Substitutions in a minibinder against a DUF6036 domain-containing protein

The binder covered a surface of the target, a DUF6036 domain-containing protein, formed by its amino terminus, the end of a helix with the glycine-containing loop that follows it, and a neighbouring strand. The 67-residue minibinder began by lying across this surface on its second helix. All structures and outcomes described here were computed, and none was measured in an experiment.

Target sequence: MKVASIESIARALNDAEVPFIVVGGLAVVAHGYGRHTQDLDLVIRLRPDTIRAAFKALASLGYEPRVPMTAEAFADTVQRASWIREKGMTVLNFHSDQYRDTPIDVFVAEPFDFEVEYQRALVEELAPGVSVRIVQLDTLILLKQQAGRPQDLADIAELRLLHGEAPDAG

Starting binder sequence: SLRADLRAILRDFIKEVKNAIDEAAEALRKAGGEDADKIIEELLERIELYYLRYKMRNKRAVERHSQ

In silico complex, binder last:
């Protein structure tokens, strides 16, 4: 992913008043483990009005769902529950030919209390007037424990080392 | 002190960049020169994220010392 792409995405979502929280690999980098990460992983407030605003904002940057999906279908709680249950869907992937370097994954469920985590998230200013919220370290580790993939376990180990040990003086 | 914090942040950034370059160089050797453009592009993207984090850490250090 590219920083300029993240700034454009964050600006579009902020201008549309879409509350979102950055999770996954970018959050790992923000908490101190510098590794390559490709996808921008987002948790949004899954209200119908917020979902429609998010789809429209992302479409303004050329982002489309990789599978056929309308904002209305995504907003339907019953349909989302069936995709989670029947297909094991965890994210809806968006792609853009204008931003090929920065695929977006939007969680199909709120994996934590959104309002609580939104209020306590790290707020980082990427550019003047362009801010993002990054999930707190404890919740990031919890999400990775629940996912349990090899990269998630590696991330947990590195984050704990960095935050549980004194820095090397040099 | 603020100066000491900024120096440590810079040292961390330089170490991260050096490590990323070494990993890219190893990947180039293993690929025998194939996919070099992809490996370099991923290296540059990785360095750009490290630079963003470096700027944010500097800003936070300044803010802590101004409170």
């Amino acid at each position: 992913m590219k920083v300029a792409s993240i700034e454009s995405i964050a600006r579009a979502l902020n201008d549309a008043e879409v509350p979102f929280i950055v999770v996954g690999g970018l959050a790992v980098v923000a908490h101190g483990y510098g590794r390559h990460t490709q996808d921008l992983d987002l948790v949004i407030r899954l209200r119908p009005d917020t979902i429609r605003a998010a789809f429209k904002a992302l479409a303004s940057l050329g982002y489309e769902p990789r599978v056929p999906m309308t904002a209305e279908a995504f907003a339907d709680t019953v349909q989302r529950a069936s995709w989670i249950r029947e297909k094991g869907m965890t994210v809806l992937n968006f792609h853009s030919d204008q931003y090929r370097d920065t695929p977006i994954d939007v969680f199909v469920a709120e994996p934590f209390d959104f309002e609580v985590e939104y209020q306590r998230a790290l707020v980082e200013e990427l550019a003047p007037g362009v801010s993002v919220r990054i999930v707190q370290l404890d919740t990031l580790i919890l999400l990775k424990q629940q996912a349990g993939r090899p990269q998630d376990l590696a991330d947990i180990a590195e984050l704990r080392l960095l935050h549980g040990e004194a820095p090397d003086a040099g | 002190s603020l100066r000491a914090d900024l120096r440590a942040i810079l040292r961390d950034f330089i170490k991260e960049v050096k490590n990323a370059i070494d990993e890219a160089a190893e990947a180039l050797r293993k690929a025998g020169g194939e996919d070099a453009d992809k490996i370099i592009e991923e290296l540059l993207e990785r360095i750009e994220l490290y630079y963003l984090r470096y700027k944010m850490r500097n800003k936070r250090a300044v803010e802590r010392h101004s409170q």

Each round was made from, and compared with, the baseline, meaning the best design up to that point. All substitutions were in the binder.

Round 1 tested E48K. Binder Glu48 lay against target Val3 and hydrogen-bonded to its backbone. The substitution was predicted to be strongly deleterious. The variant could not be placed on the target with confidence, so its contacts were unknown. A carboxylate can accept a hydrogen bond from a backbone amide whereas lysine cannot, and the nearby target Lys2 may also have repelled the new positive charge.

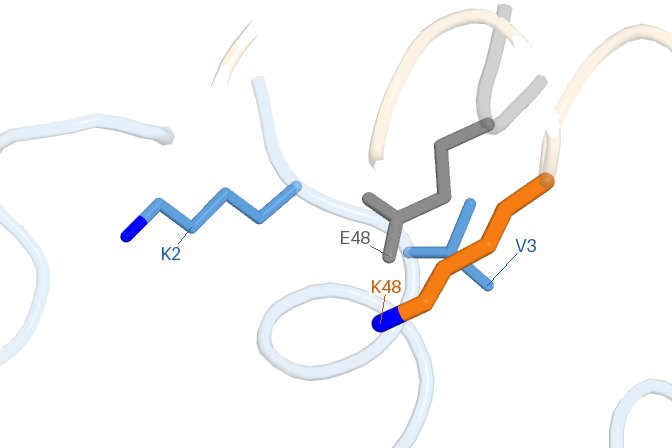
E48K with target Lys2 and Val3; close-ups show the old side chain in gray, the new one in orange and target residues in blue. Each close-up shows one of several predicted models, with close polar atoms joined by dashes; the text goes by what most predictions agree on, which may be fewer bonds.

In round 2, E41V replaced a glutamate that formed a salt bridge with target Lys2. The predicted effect was neutral, and the baseline was kept. Val41 made no lasting contact with the target, which suggested that the salt bridge contributed little.

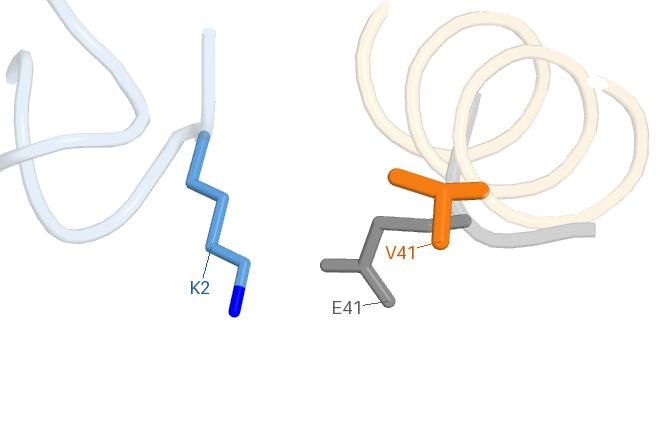
E41V with target Lys2.

Round 3 introduced M56W where methionine rested on Glu124 and Glu125 of the target strand. This was predicted to be strongly beneficial, and the variant became the baseline. Trp56 contacted target Ala30, Glu124 and Ile134 and hydrogen-bonded to the backbone of Glu125, although binder Arg53 lost its bond to the backbone of target Val29. The indole probably filled the space between helix and strand better than methionine, while adding a hydrogen-bond donor.

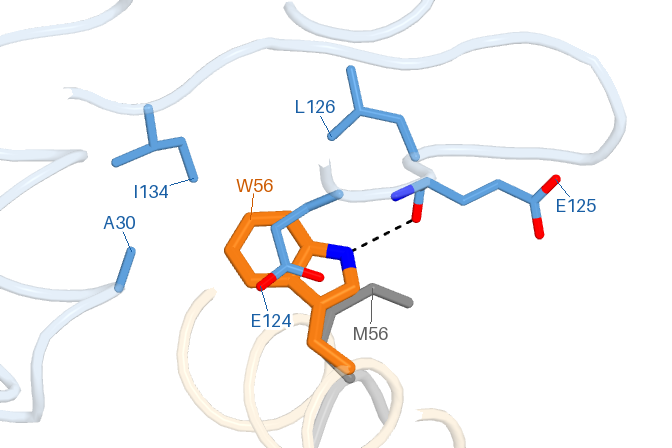
M56W with target Ala30, Glu124, Glu125, Leu126 and Ile134.

Round 4 made E16N in the first helix, where Glu16 only grazed target Gly32. It was predicted to be neutral and was not carried forward. Asn16 brushed target Gly32 and Gly34, apparently too lightly to matter.

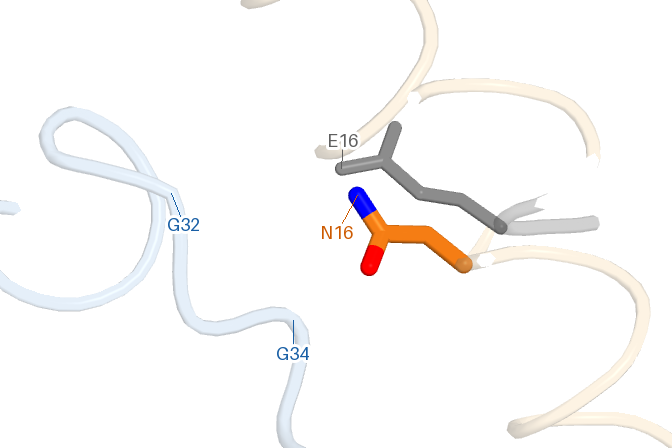
E16N with target Gly32 and Gly34.

Round 5 combined E45Q/L49H. Binder Glu45 touched target Met1 and Lys2 and bonded to the Met1 backbone, while Leu49 lay against target Met1 and Val29. The pair was predicted to be strongly deleterious. Gln45 kept the glutamate's contacts and added target His36, whereas His49 traded the leucine's packing for contact with target Thr37 and a bond to the Met1 backbone. A polar ring in a hydrophobic site was the likelier cause, although neither substitution was tested alone.

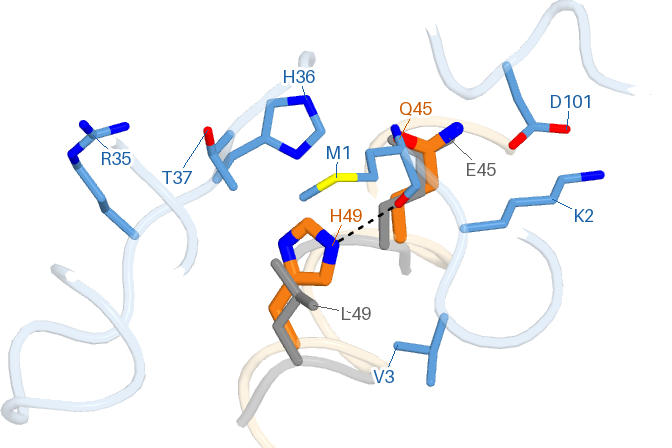
E45Q/L49H with target Met1, Lys2, Val3, Arg35, His36, Thr37 and Asp101.

In round 6, R46Q/K59R altered two basic residues. Arg46 contacted target Arg35 and His36 and bonded to the Gly34 backbone, and Lys59 paired with target Glu125. Together they were predicted to be neutral, leaving the baseline unchanged. Gln46 retained only the His36 contact, and Arg59 formed a salt bridge with target Glu124. Gains elsewhere, including binder Leu49 against target Val3, may have offset the losses.

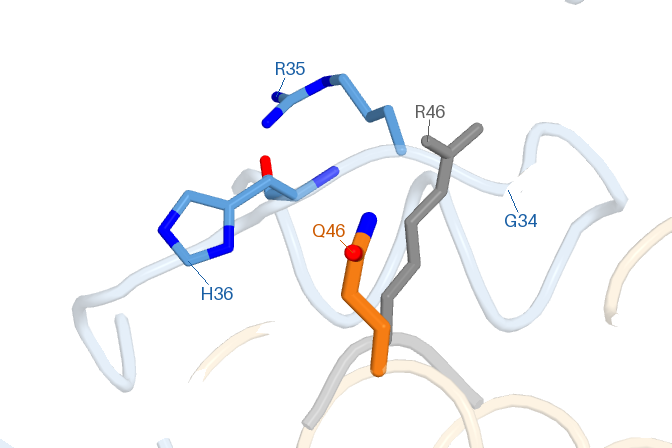
R46Q with target Gly34, Arg35 and His36.

Round 7 tested D12Q/R53V. Asp12 had no persistent contact, while Arg53 lay on target Ala30 and Gly32 and bonded to the Ala30 backbone. Predicted to be beneficial, the pair joined Trp56 in the baseline. Gln12 bonded to the backbone of target Gly32 and touched Leu162, and Val53 sat against target Val29 and Ala30. Binder Glu16 also engaged target Tyr33 and Gly34. A longer, uncharged residue at 12 and a compact one at 53 may have let the first helix settle onto the loop, but their contributions could not be separated.

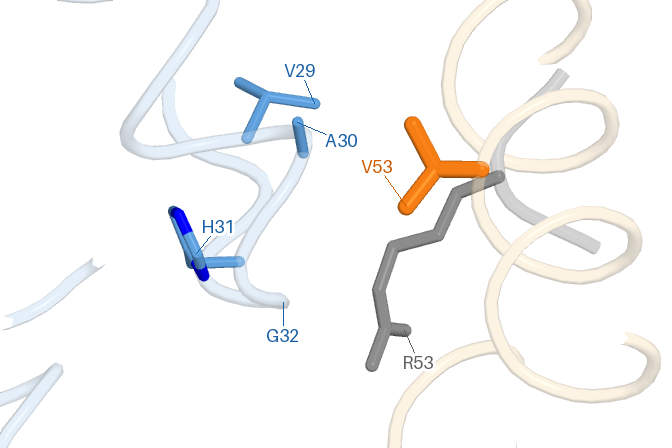
R53V with target Val29, Ala30, His31 and Gly32.

Round 8 applied L52Q to a leucine touching target Val3. The substitution was predicted to be neutral and was not retained. Gln52 reached both Val3 and Leu126 of the target, although binder Glu16 and Trp56 lost some contact. The position seemed to tolerate a polar side chain of similar size.

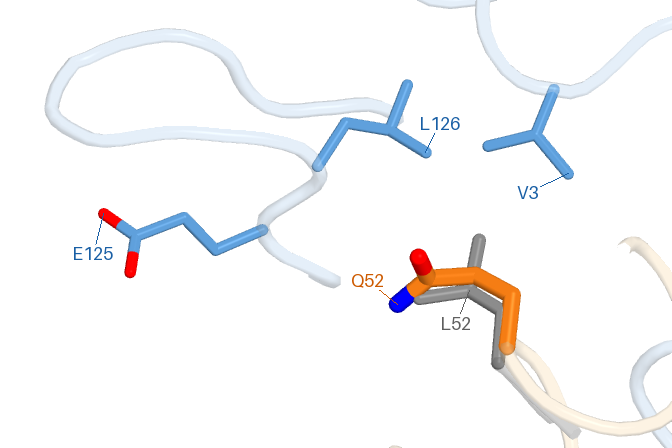
L52Q with target Val3, Glu125 and Leu126.

Round 9 introduced E45F/Y50W. Glu45 rested on target Lys2, while Tyr50 contacted target Val29 and Gly34 and bonded to the backbones of Gly34 and Arg35. A deleterious effect was predicted. Phe45 spread over target Met1, Lys2, Val3 and Ile6, and Trp50 touched target Val29, Gly32 and Gly34 without the tyrosine's hydrogen bonds. Binder Leu49 lost contact with target Val3, so either large ring may have disturbed the packing beside it.

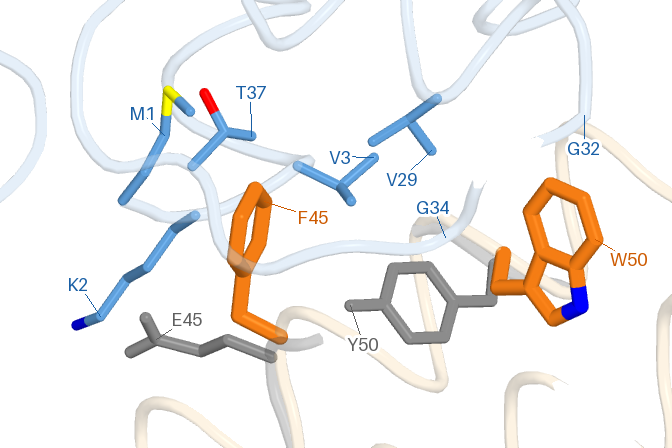
E45F/Y50W with target Met1, Lys2, Val3, Val29, Gly32, Gly34 and Thr37.

In round 10, E16L replaced a glutamate that lay on target Tyr33 and Gly34 and bonded to the Gly34 backbone. The change was predicted to be deleterious. Leu16 only packed against Gly34, and binder Gln12 lost its contact with target Leu162. The loop's backbone probably favored a polar partner, and leucine's side chain could offer no hydrogen bond.

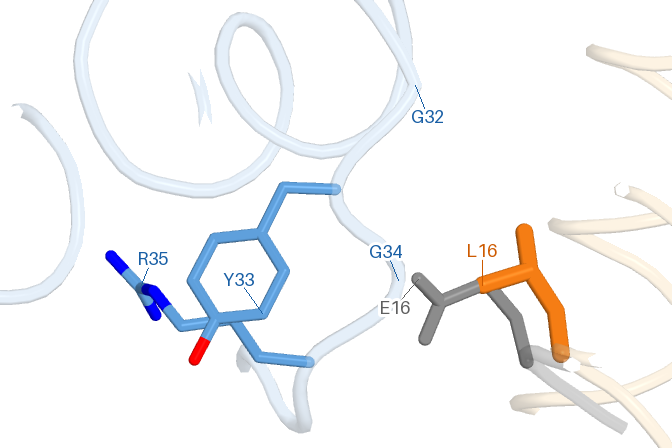
E16L with target Gly32, Tyr33, Gly34 and Arg35.

Round 11 made Y50L, replacing the ring that covered target Val29 and Gly34 and bonded to the loop backbone. This was predicted to be neutral, and tyrosine stayed in the baseline. Leu50 touched only target Gly34, to whose backbone binder Arg46 gained a bond. Either that bond compensated or the tyrosine's bonds were worth little.

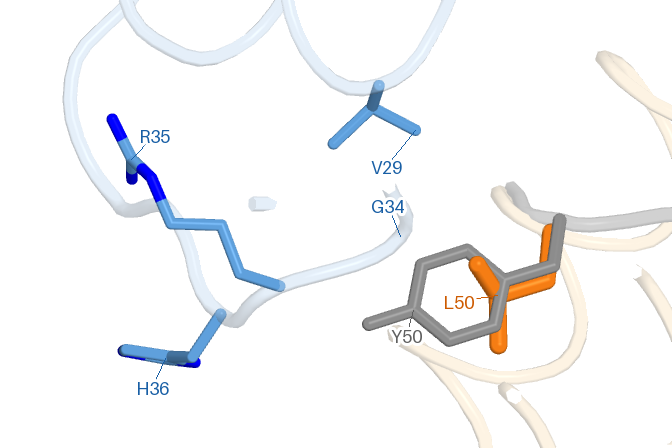
Y50L with target Val29, Gly34, Arg35 and His36.

Round 12 tested W56R. In this baseline, Trp56 contacted target Ala30, Glu124, Glu125 and Leu126 and bonded to the Glu125 backbone. Arginine was predicted to be strongly deleterious. It kept the backbone bond and added a salt bridge with Glu124, but no longer reached Ala30 or Leu126. Taken with the result for methionine, this pointed to broad hydrophobic packing as the tryptophan's main contribution.

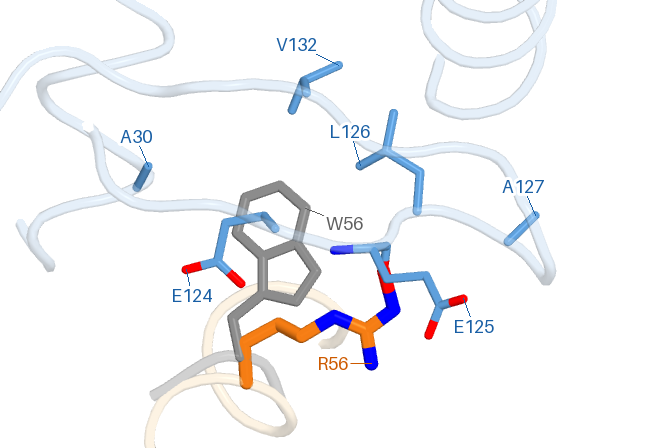
W56R with target Ala30, Glu124, Glu125, Leu126, Ala127 and Val132.

Round 13 paired Q12N/Y50L. Gln12 bonded to the backbone of target Gly32 and touched Leu162, and Tyr50 engaged target Val29, Gly34 and Arg35. The combination was predicted to be neutral and was not adopted. Asn12 kept the Gly32 bond without reaching Leu162, while Leu50 again touched only Gly34 and binder Arg46 again bonded to the loop. The shorter amide appeared sufficient in this setting.

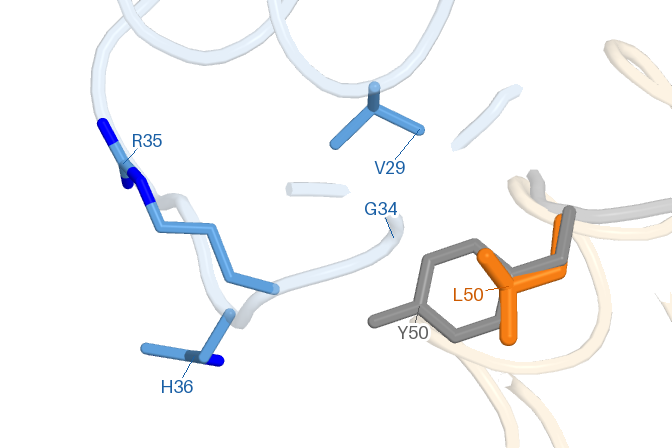
Y50L with target Val29, Gly34, Arg35 and His36.

In round 14, L49S changed the leucine seated against target Val3, Leu26 and Val29. The predicted effect was strongly deleterious. Ser49 scarcely reached Val3, and binder Glu16 lost its bond to target Gly34. The small, polar serine probably left this hydrophobic patch unfilled.

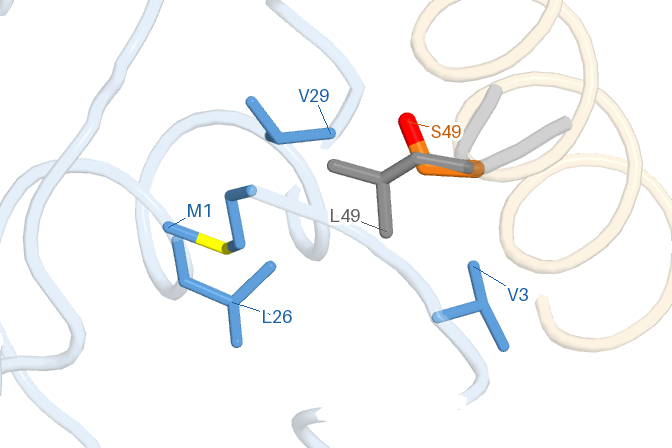
L49S with target Met1, Val3, Leu26 and Val29.

Round 15 exchanged residues a helical turn apart with L49V/V53L. Leu49 contacted target Val3, Leu26 and Val29, and Val53 contacted target Val29 and Ala30. The swap was predicted to be strongly deleterious. Val49 only skimmed target Met1, Val3 and Leu26, Leu53 found no new partners, and the first helix lost contacts. Valine may have been too short at 49, or leucine at 53 may have displaced the first helix.

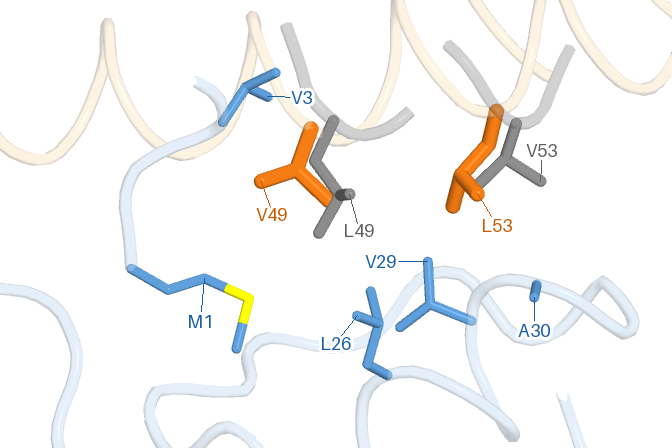
L49V/V53L with target Met1, Val3, Leu26, Val29 and Ala30.

Round 16 made E16N, with Glu16 now lying on target Tyr33 and Gly34 and bonded to the Gly34 backbone. It was predicted to be beneficial and entered the baseline. Asn16 gave up Tyr33, stayed against Gly34 and bonded to the backbones of both target Gly32 and Gly34, plausibly because an amide can donate as well as accept hydrogen bonds. The same substitution had been neutral in round 4, which suggested that D12Q/R53V had brought the loop within reach.

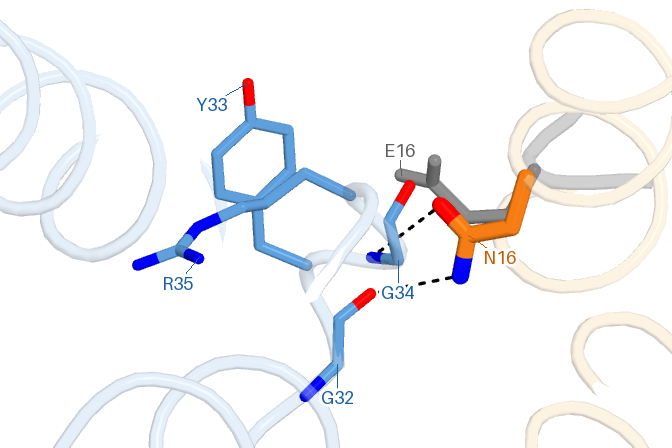
E16N with target Gly32, Tyr33, Gly34 and Arg35.

The best design overall was that of round 16, carrying D12Q/E16N/R53V/M56W. Relative to the start, this set was predicted to be strongly beneficial, and the interface was modelled with confidence.

Final binder sequence: SLRADLRAILRQFIKNVKNAIDEAAEALRKAGGEDADKIIEELLERIELYYLVYKWRNKRAVERHSQ

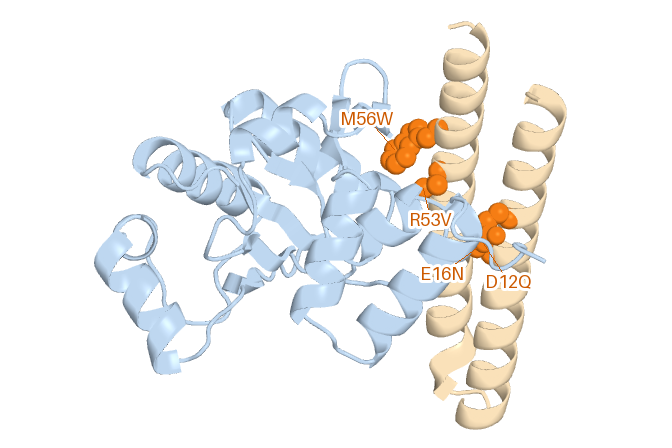
The final complex, with the target in pale blue, the binder in pale orange and side chains that differ from the start as orange spheres.

The predictions favored a binder anchored by leucine at 49, against target Val3, Leu26 and Val29, and tryptophan at 56, against the target strand from Glu124 to Leu126, with glutamate retained at 48 beside target Val3. They also favored amides at 12 and 16 bonding to the backbone of target Gly32 and Gly34, in combination with a compact valine at 53. Binder positions 41, 46, 52 and 59 tolerated the changes tried, and 50 accepted leucine. The changes to avoid, by these predictions, were charge reversal at 48, a shorter or polar residue at 49, a flexible chain in place of the ring at 56, leucine at 16, and larger aromatics at 45 and 50 together.